Researcher: A glycine, bare of any side chain, sits amid bulky neighbours in a helix of our target, a Rap1a immunity protein domain-containing protein from Hyphomicrobiales.

The target sequence is: MKTPVLSATSSLAAVLLLSCFGNLALAEEPTFAKLQGMCRNEADPLQYGYCIGFVEAIALRIAHENKNCTFLQDFIDSTNGNLAFPDLIGDLDPKEYSKDAFGAVEKFFYSKGCS

The starting minibinder, 93 residues long, is: MKLEEKLKSFVEKILSKVKVPVIVGFAIGPEKYGMAGAIIMSEKNRAAIALDGDEEVYLIIRNKKGKLLLKLTKPEDEISEEDIEKIAKAISS

The predicted pose of the binder on its target:
Amino acid sequence: MKTPVLSATSSLAAVLLLSCFGNLALAEEPTFAKLQGMCRNEADPLQYGYCIGFVEAIALRIAHENKNCTFLQDFIDSTNGNLAFPDLIGDLDPKEYSKDAFGAVEKFFYSKGCS
Amino acid sequence: MKLEEKLKSFVEKILSKVKVPVIVGFAIGPEKYGMAGAIIMSEKNRAAIALDGDEEVYLIIRNKKGKLLLKLTKPEDEISEEDIEKIAKAISS
Repeated sequence: MKTPVLSATSSLAAVLLLSCFGNLALAEEPTFAKLQGMCRNEADPLQYGYCIGFVEAIALRIAHENKNCTFLQDFIDSTNGNLAFPDLIGDLDPKEYSKDAFGAVEKFFYSKGCS
Repeated sequence: MKLEEKLKSFVEKILSKVKVPVIVGFAIGPEKYGMAGAIIMSEKNRAAIALDGDEEVYLIIRNKKGKLLLKLTKPEDEISEEDIEKIAKAISS
């Protein structure tokens, strides 16, 4: 946990981590450019993990809704893990996508035949 | 805000059984997208969780190299205490 200064005890660490992240993750989703920055920041586990979680949550839902999308079904079924999502998302040209991160990630997956 | 609250409650149940330090991130999509998402990361493993408007939970846990540790898709109200323990154990492993 990136704010582990108060994680000396397991119970307190769990409560503090939820509170800290709840404040950071209020109702605002990141812009796509900001998400891309997180996806490229492998040295920061909080930002990189946020990227992975954000993208994977959208992938899980789209894969469930569109079982013909082999691109995402391969991700869901892969046992060896395709860790390409951060690189794929981070390398996209933000001018080709909507400014909000959720819509941009959806458009990317739809471009892979998941519409 | 119902999906966000349900997702937070689900995550809290998992965290009550996790035995290692974790970082929690909430990637909450706008209501117009019909889902809420969260991540839970330990030193070795990560869980990605989505909760949709039909109240189905989608969860994948992988290690740092991407190896699949656990995959679960169930209606939220069908998730058992045993499921929560399996999830927490996978995150903690």

Modeller: Every structure and every effect on binding we discuss is computed, not measured.

Researcher: The first round is M41I, in the binder's second strand. What does the methionine touch?

Modeller: The start has no reliable pose to read contacts from. The swap comes out level in the prediction, and the pose stays uncertain, so we keep the start.

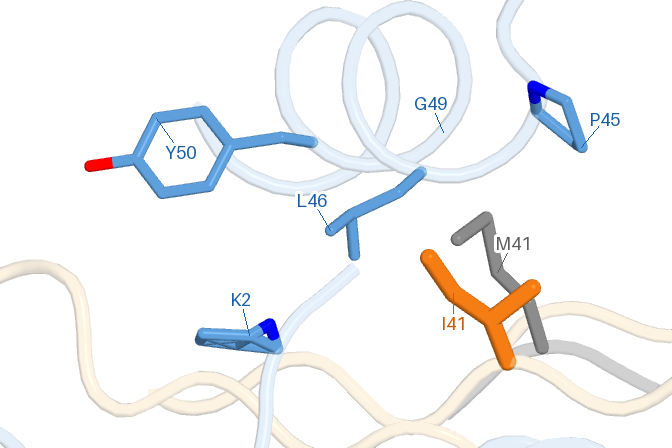
Binder swap M41I, with the old side chain gray, the new one orange, and target residues including L46, G49 and Y50 blue. Only one of the repeated predictions is pictured each time, with dashes for its possible hydrogen bonds; some don't hold up in repeat predictions, and the text doesn't count them.

Researcher: What about V22F/Y58L, in a loop and the fourth strand?

Modeller: The prediction is again about even. Neither version docks convincingly, and the start stays.

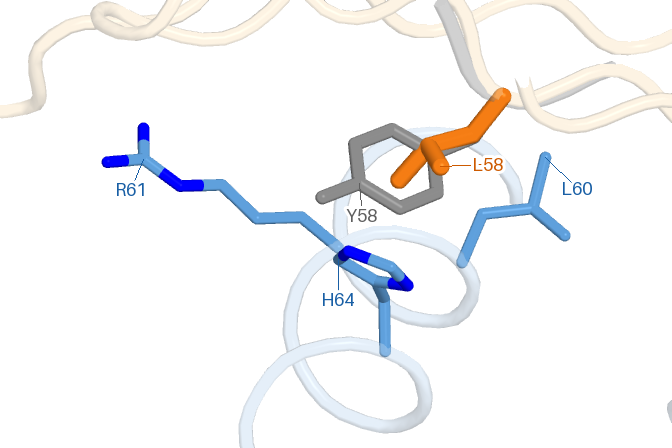
Binder swap Y58L with target L60, R61 and H64.

Researcher: And E12D/Y33R, in the first helix and a loop?

Modeller: That pair roughly ties with the start in the prediction and is dropped. There is still no dependable interface to interpret.

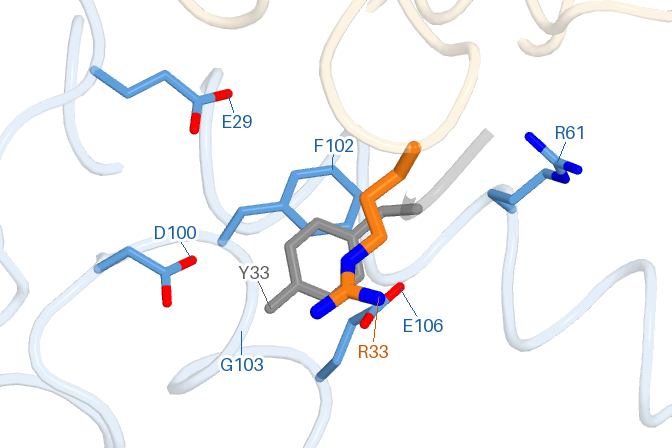
Binder swap Y33R with target residues including D100, F102 and G103.

Researcher: How about G25V/P30T, in the first strand and a loop?

Modeller: It comes out far ahead in the prediction and becomes the best design so far. A credible pose appears, with binder V25 against target Y50 and binder T30 against target E29. Valine suits a strand better than glycine and offers the aromatic ring a nonpolar surface, which may help, but neither swap can be credited alone.

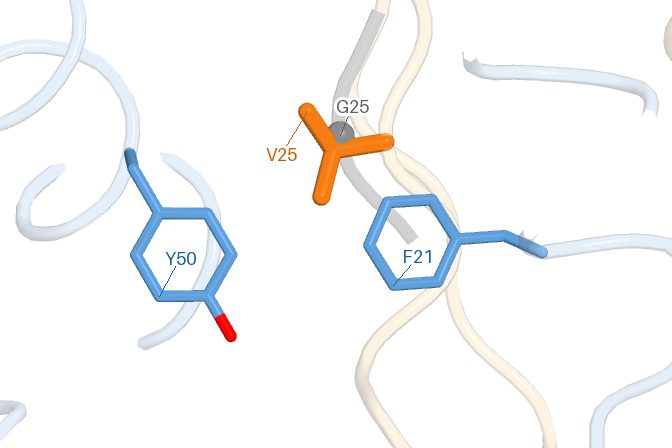
Binder swap G25V with target F21 and Y50.

Researcher: Next is A50L, in the third strand, where the alanine only grazes target A57.

Modeller: The prediction puts it ahead, and it carries forward. Binder L50 rests on target A57 and R61, probably filling space that alanine leaves open. The pose also shifts: binder D52 gains a salt bridge to target R61, while binder A27 and K71 meet target F54 and L60, respectively. Binder Y33 and G34 lose backbone hydrogen bonds to target R61, and binder M35 leaves target A57, so the gain may reflect the whole rearrangement.

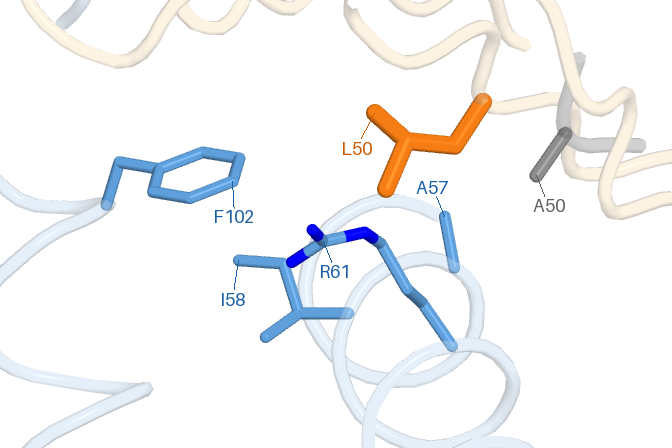
Binder swap A50L with target A57, I58, R61 and F102.

Researcher: Binder K67, in a loop, brushes target T79. What does K67E do?

Modeller: It comes out level in the prediction and isn't kept. Glutamate makes the same glancing contact, suggesting that charge matters little here. Binder A27 trades its packing with target F54 for a backbone hydrogen bond to target Y50.

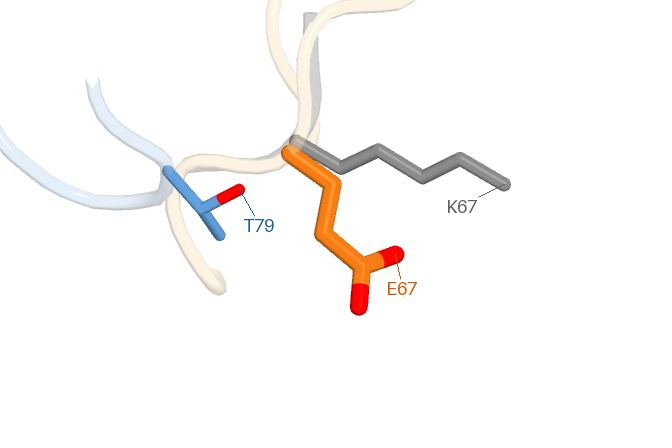
Binder swap K67E with target T79.

Researcher: And R46H? That third-strand arginine lies against target G49 and I52 and hydrogen-bonds to the glycine's backbone.

Modeller: This one falls far behind in the prediction, so arginine stays. Histidine holds on to target I52 but loses G49, although binder R62 gains packing with target E56. Histidine is probably too short to reach the backbone that the glycine leaves accessible.

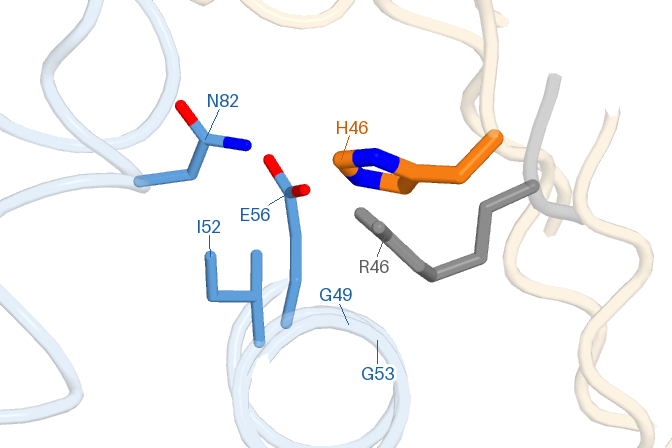
Binder swap R46H with target residues including G49, I52 and E56.

Researcher: What about L59R/K71D? Binder L59, in the fourth strand, skims target L60. Binder K71, in the fifth, leans on that leucine and forms a salt bridge with target D77.

Modeller: The pair comes out far behind in the prediction and is discarded. No reliable pose remains. Aspartate may repel target D77, or arginine may disturb the binder's own packing; this round can't separate the two.

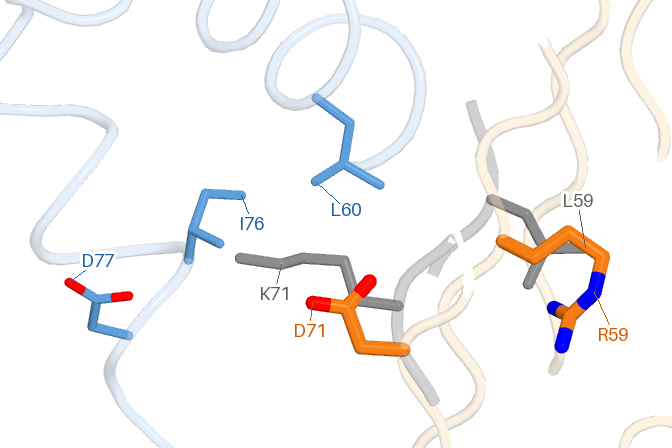
Binder swaps L59R/K71D with target L60, I76 and D77.

Researcher: Then V24I, where the first-strand valine lightly touches target F21 and L24?

Modeller: The prediction hardly moves, and valine stays. Isoleucine settles against target F21, but binder A27 loses target F54, so the changes may cancel.

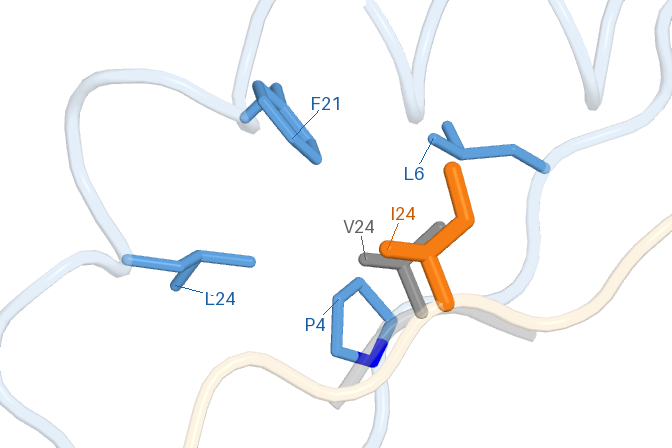
Binder swap V24I with target residues including F21 and L24.

Researcher: Binder G37, in the second strand, has no consistent target contact. How does G37I fare?

Modeller: It comes out ahead in the prediction, joining G25V/P30T/A50L in the best design so far. Isoleucine nestles among target F54, A57, I58 and F102, and binder L50 now reaches target I58 too. A branched, strand-favoring side chain likely fills a gap over this hydrophobic patch.

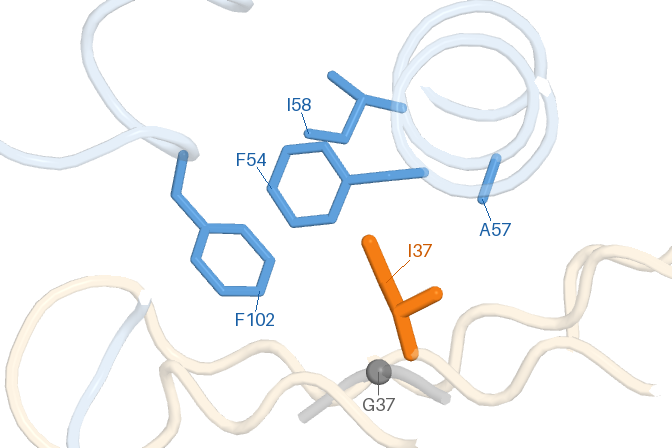
Binder swap G37I with target F54, A57, I58 and F102.

Researcher: What of I60Y? The fourth-strand isoleucine sits against target E56 and L60.

Modeller: Tyrosine lands behind in the prediction and isn't kept. It retains both contacts and adds target I76, but binder K71 loses its packing with target L60 and its salt bridge to target D77. The larger ring may push that lysine aside.

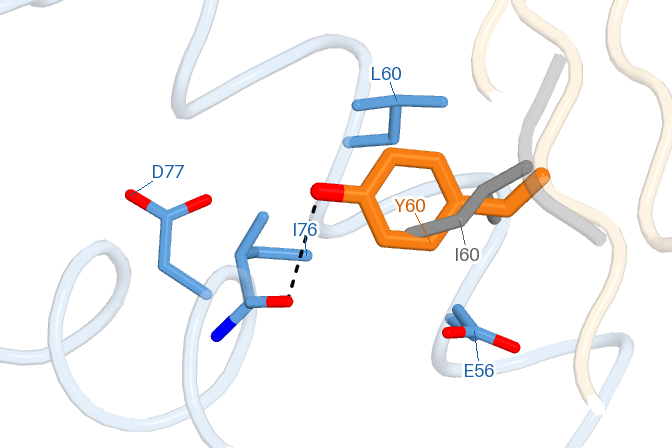
Binder swap I60Y with target E56, L60, I76 and D77.

Researcher: And K8G/T30S? Binder K8, in the first helix, rests on target A25, while binder T30 by now has no stable target contact.

Modeller: In the prediction it draws even with the best design so far, which stands. Glycine gives up the lysine's contact, and serine just brushes target E29. Both positions seem peripheral.

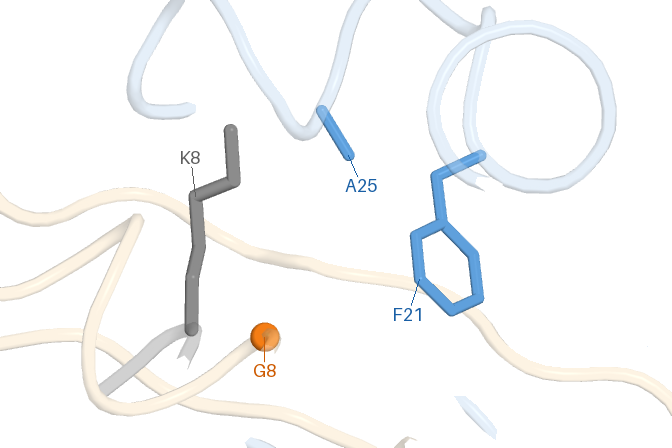
Binder swap K8G with target F21 and A25.

Researcher: Binder Y58 lies across target L60, R61 and H64. What happens with Y58I?

Modeller: It comes out behind in the prediction, so tyrosine remains. Isoleucine touches the same residues, but binder D52 loses its packing and salt bridge with target R61, and binder L50 loses target I58. The ring may help position that arginine. Leucine at this position, in V22F/Y58L, shows no cost, but that design has no settled pose to lose.

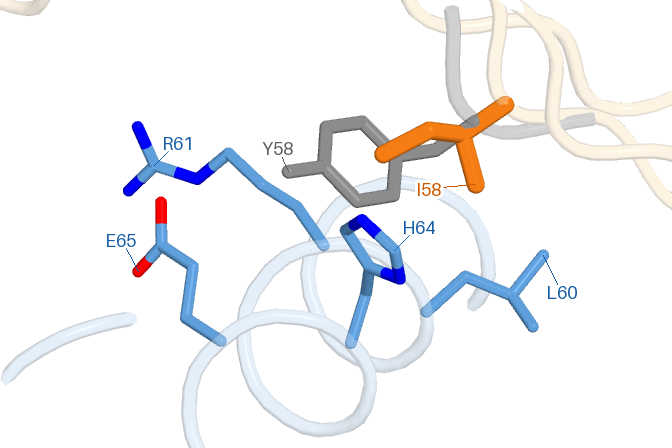
Binder swap Y58I with target L60, R61, H64 and E65.

Researcher: How about A48L/L59F? Binder A48, in the third strand, sits against target G53 and A57, and binder L59 skims target L60.

Modeller: The prediction leaves this pair far behind, and neither swap is kept. Binder L48 meets target E56 and A57 but not G53, and binder F59 finds no lasting target contact. The pose shifts: binder Y33 exchanges packing with target D100 and G103 for a backbone hydrogen bond to target R61, and binder I37 loses target I58. Binder I28 and L50 pick up target A27 and L60, respectively. Leucine may be too bulky here, though phenylalanine could also contribute.

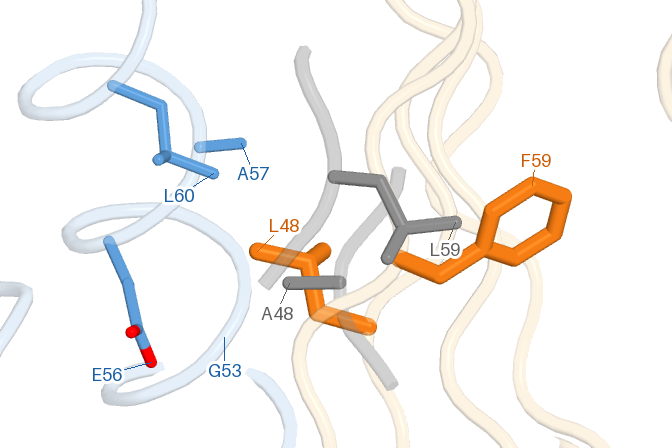
Binder swaps A48L/L59F with target G53, E56, A57 and L60.

Researcher: And I39H/G66L? Binder I39, in the second strand, covers target Y50, G53 and F54. Binder G66, in a loop, shares a backbone-to-backbone hydrogen bond with target N80.

Modeller: Together they come out far behind in the prediction and are dropped. The pose becomes uncertain. Polar histidine may suit the aromatic patch poorly, or leucine may resist a loop shape that glycine allows.

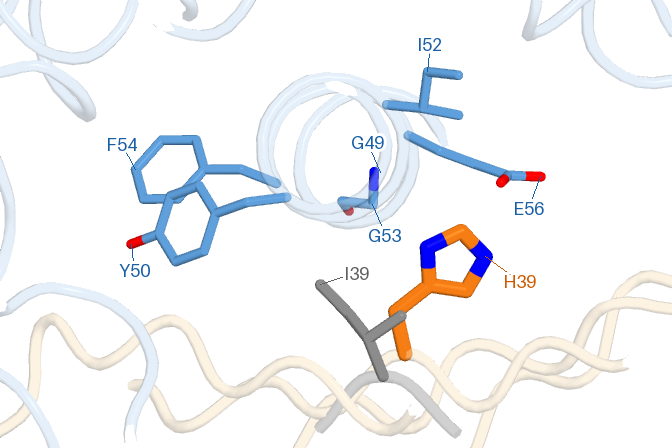
Binder swap I39H with target residues including Y50, G53 and F54.

Researcher: What does A48M do, replacing the alanine that faces target G53 and A57?

Modeller: It trails far behind in the prediction, so alanine stays. Methionine touches the same residues, and binder I23 gains target L16, so the contacts alone don't explain the drop. Crowding against the target helix is plausible, and would fit the leucine variant too.

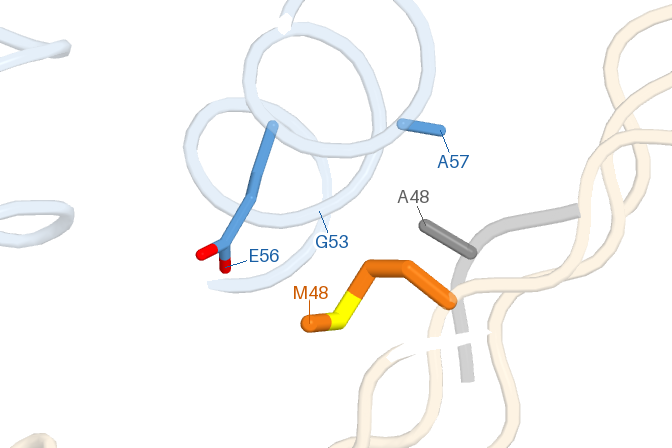
Binder swap A48M with target G53, E56 and A57.

Researcher: Which design is best overall?

Modeller: The one carrying G25V/P30T/G37I/A50L, which comes out far ahead of the start in the prediction and has a confidently modelled interface.

Its sequence is: MKLEEKLKSFVEKILSKVKVPVIVVFAIGTEKYGMAIAIIMSEKNRAAILLDGDEEVYLIIRNKKGKLLLKLTKPEDEISEEDIEKIAKAISS

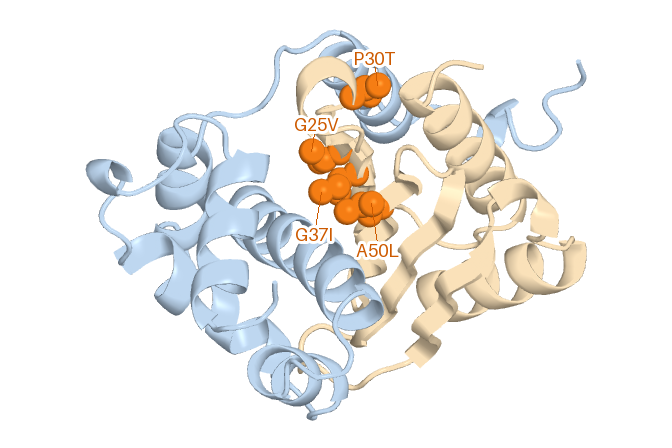
The whole final complex, with the target pale blue, the binder pale orange, and side chains that differ from the start as orange spheres.

Researcher: So what does this target want from a binder?

Modeller: The predictions favor a sheet with a nonpolar face fitted to the target's helices. Binder I37 and L50 fill the space around target A57 and I58, and each helps as a single swap. Binder V25 and I39 cover target Y50, though their evidence comes from paired swaps. Opposite target G53, the glycine we began with, small alanine is preferred at binder position 48.

Around that core, they favor long R46 reaching target G49, aromatic Y58 beside target R61, and compact I60 against target E56 and L60. The modelled rim has salt bridges from binder K32, D52, R62 and K71 to target D100, R61, E56 and D77, respectively, and a backbone hydrogen bond from binder G66 to target N80, though no round changes any of these residues alone. The predictions argue against bulk at binder positions 48 and 60, shorter side chains at 46 and 58, and, less certainly, a polar residue at 39 or an acid at 71.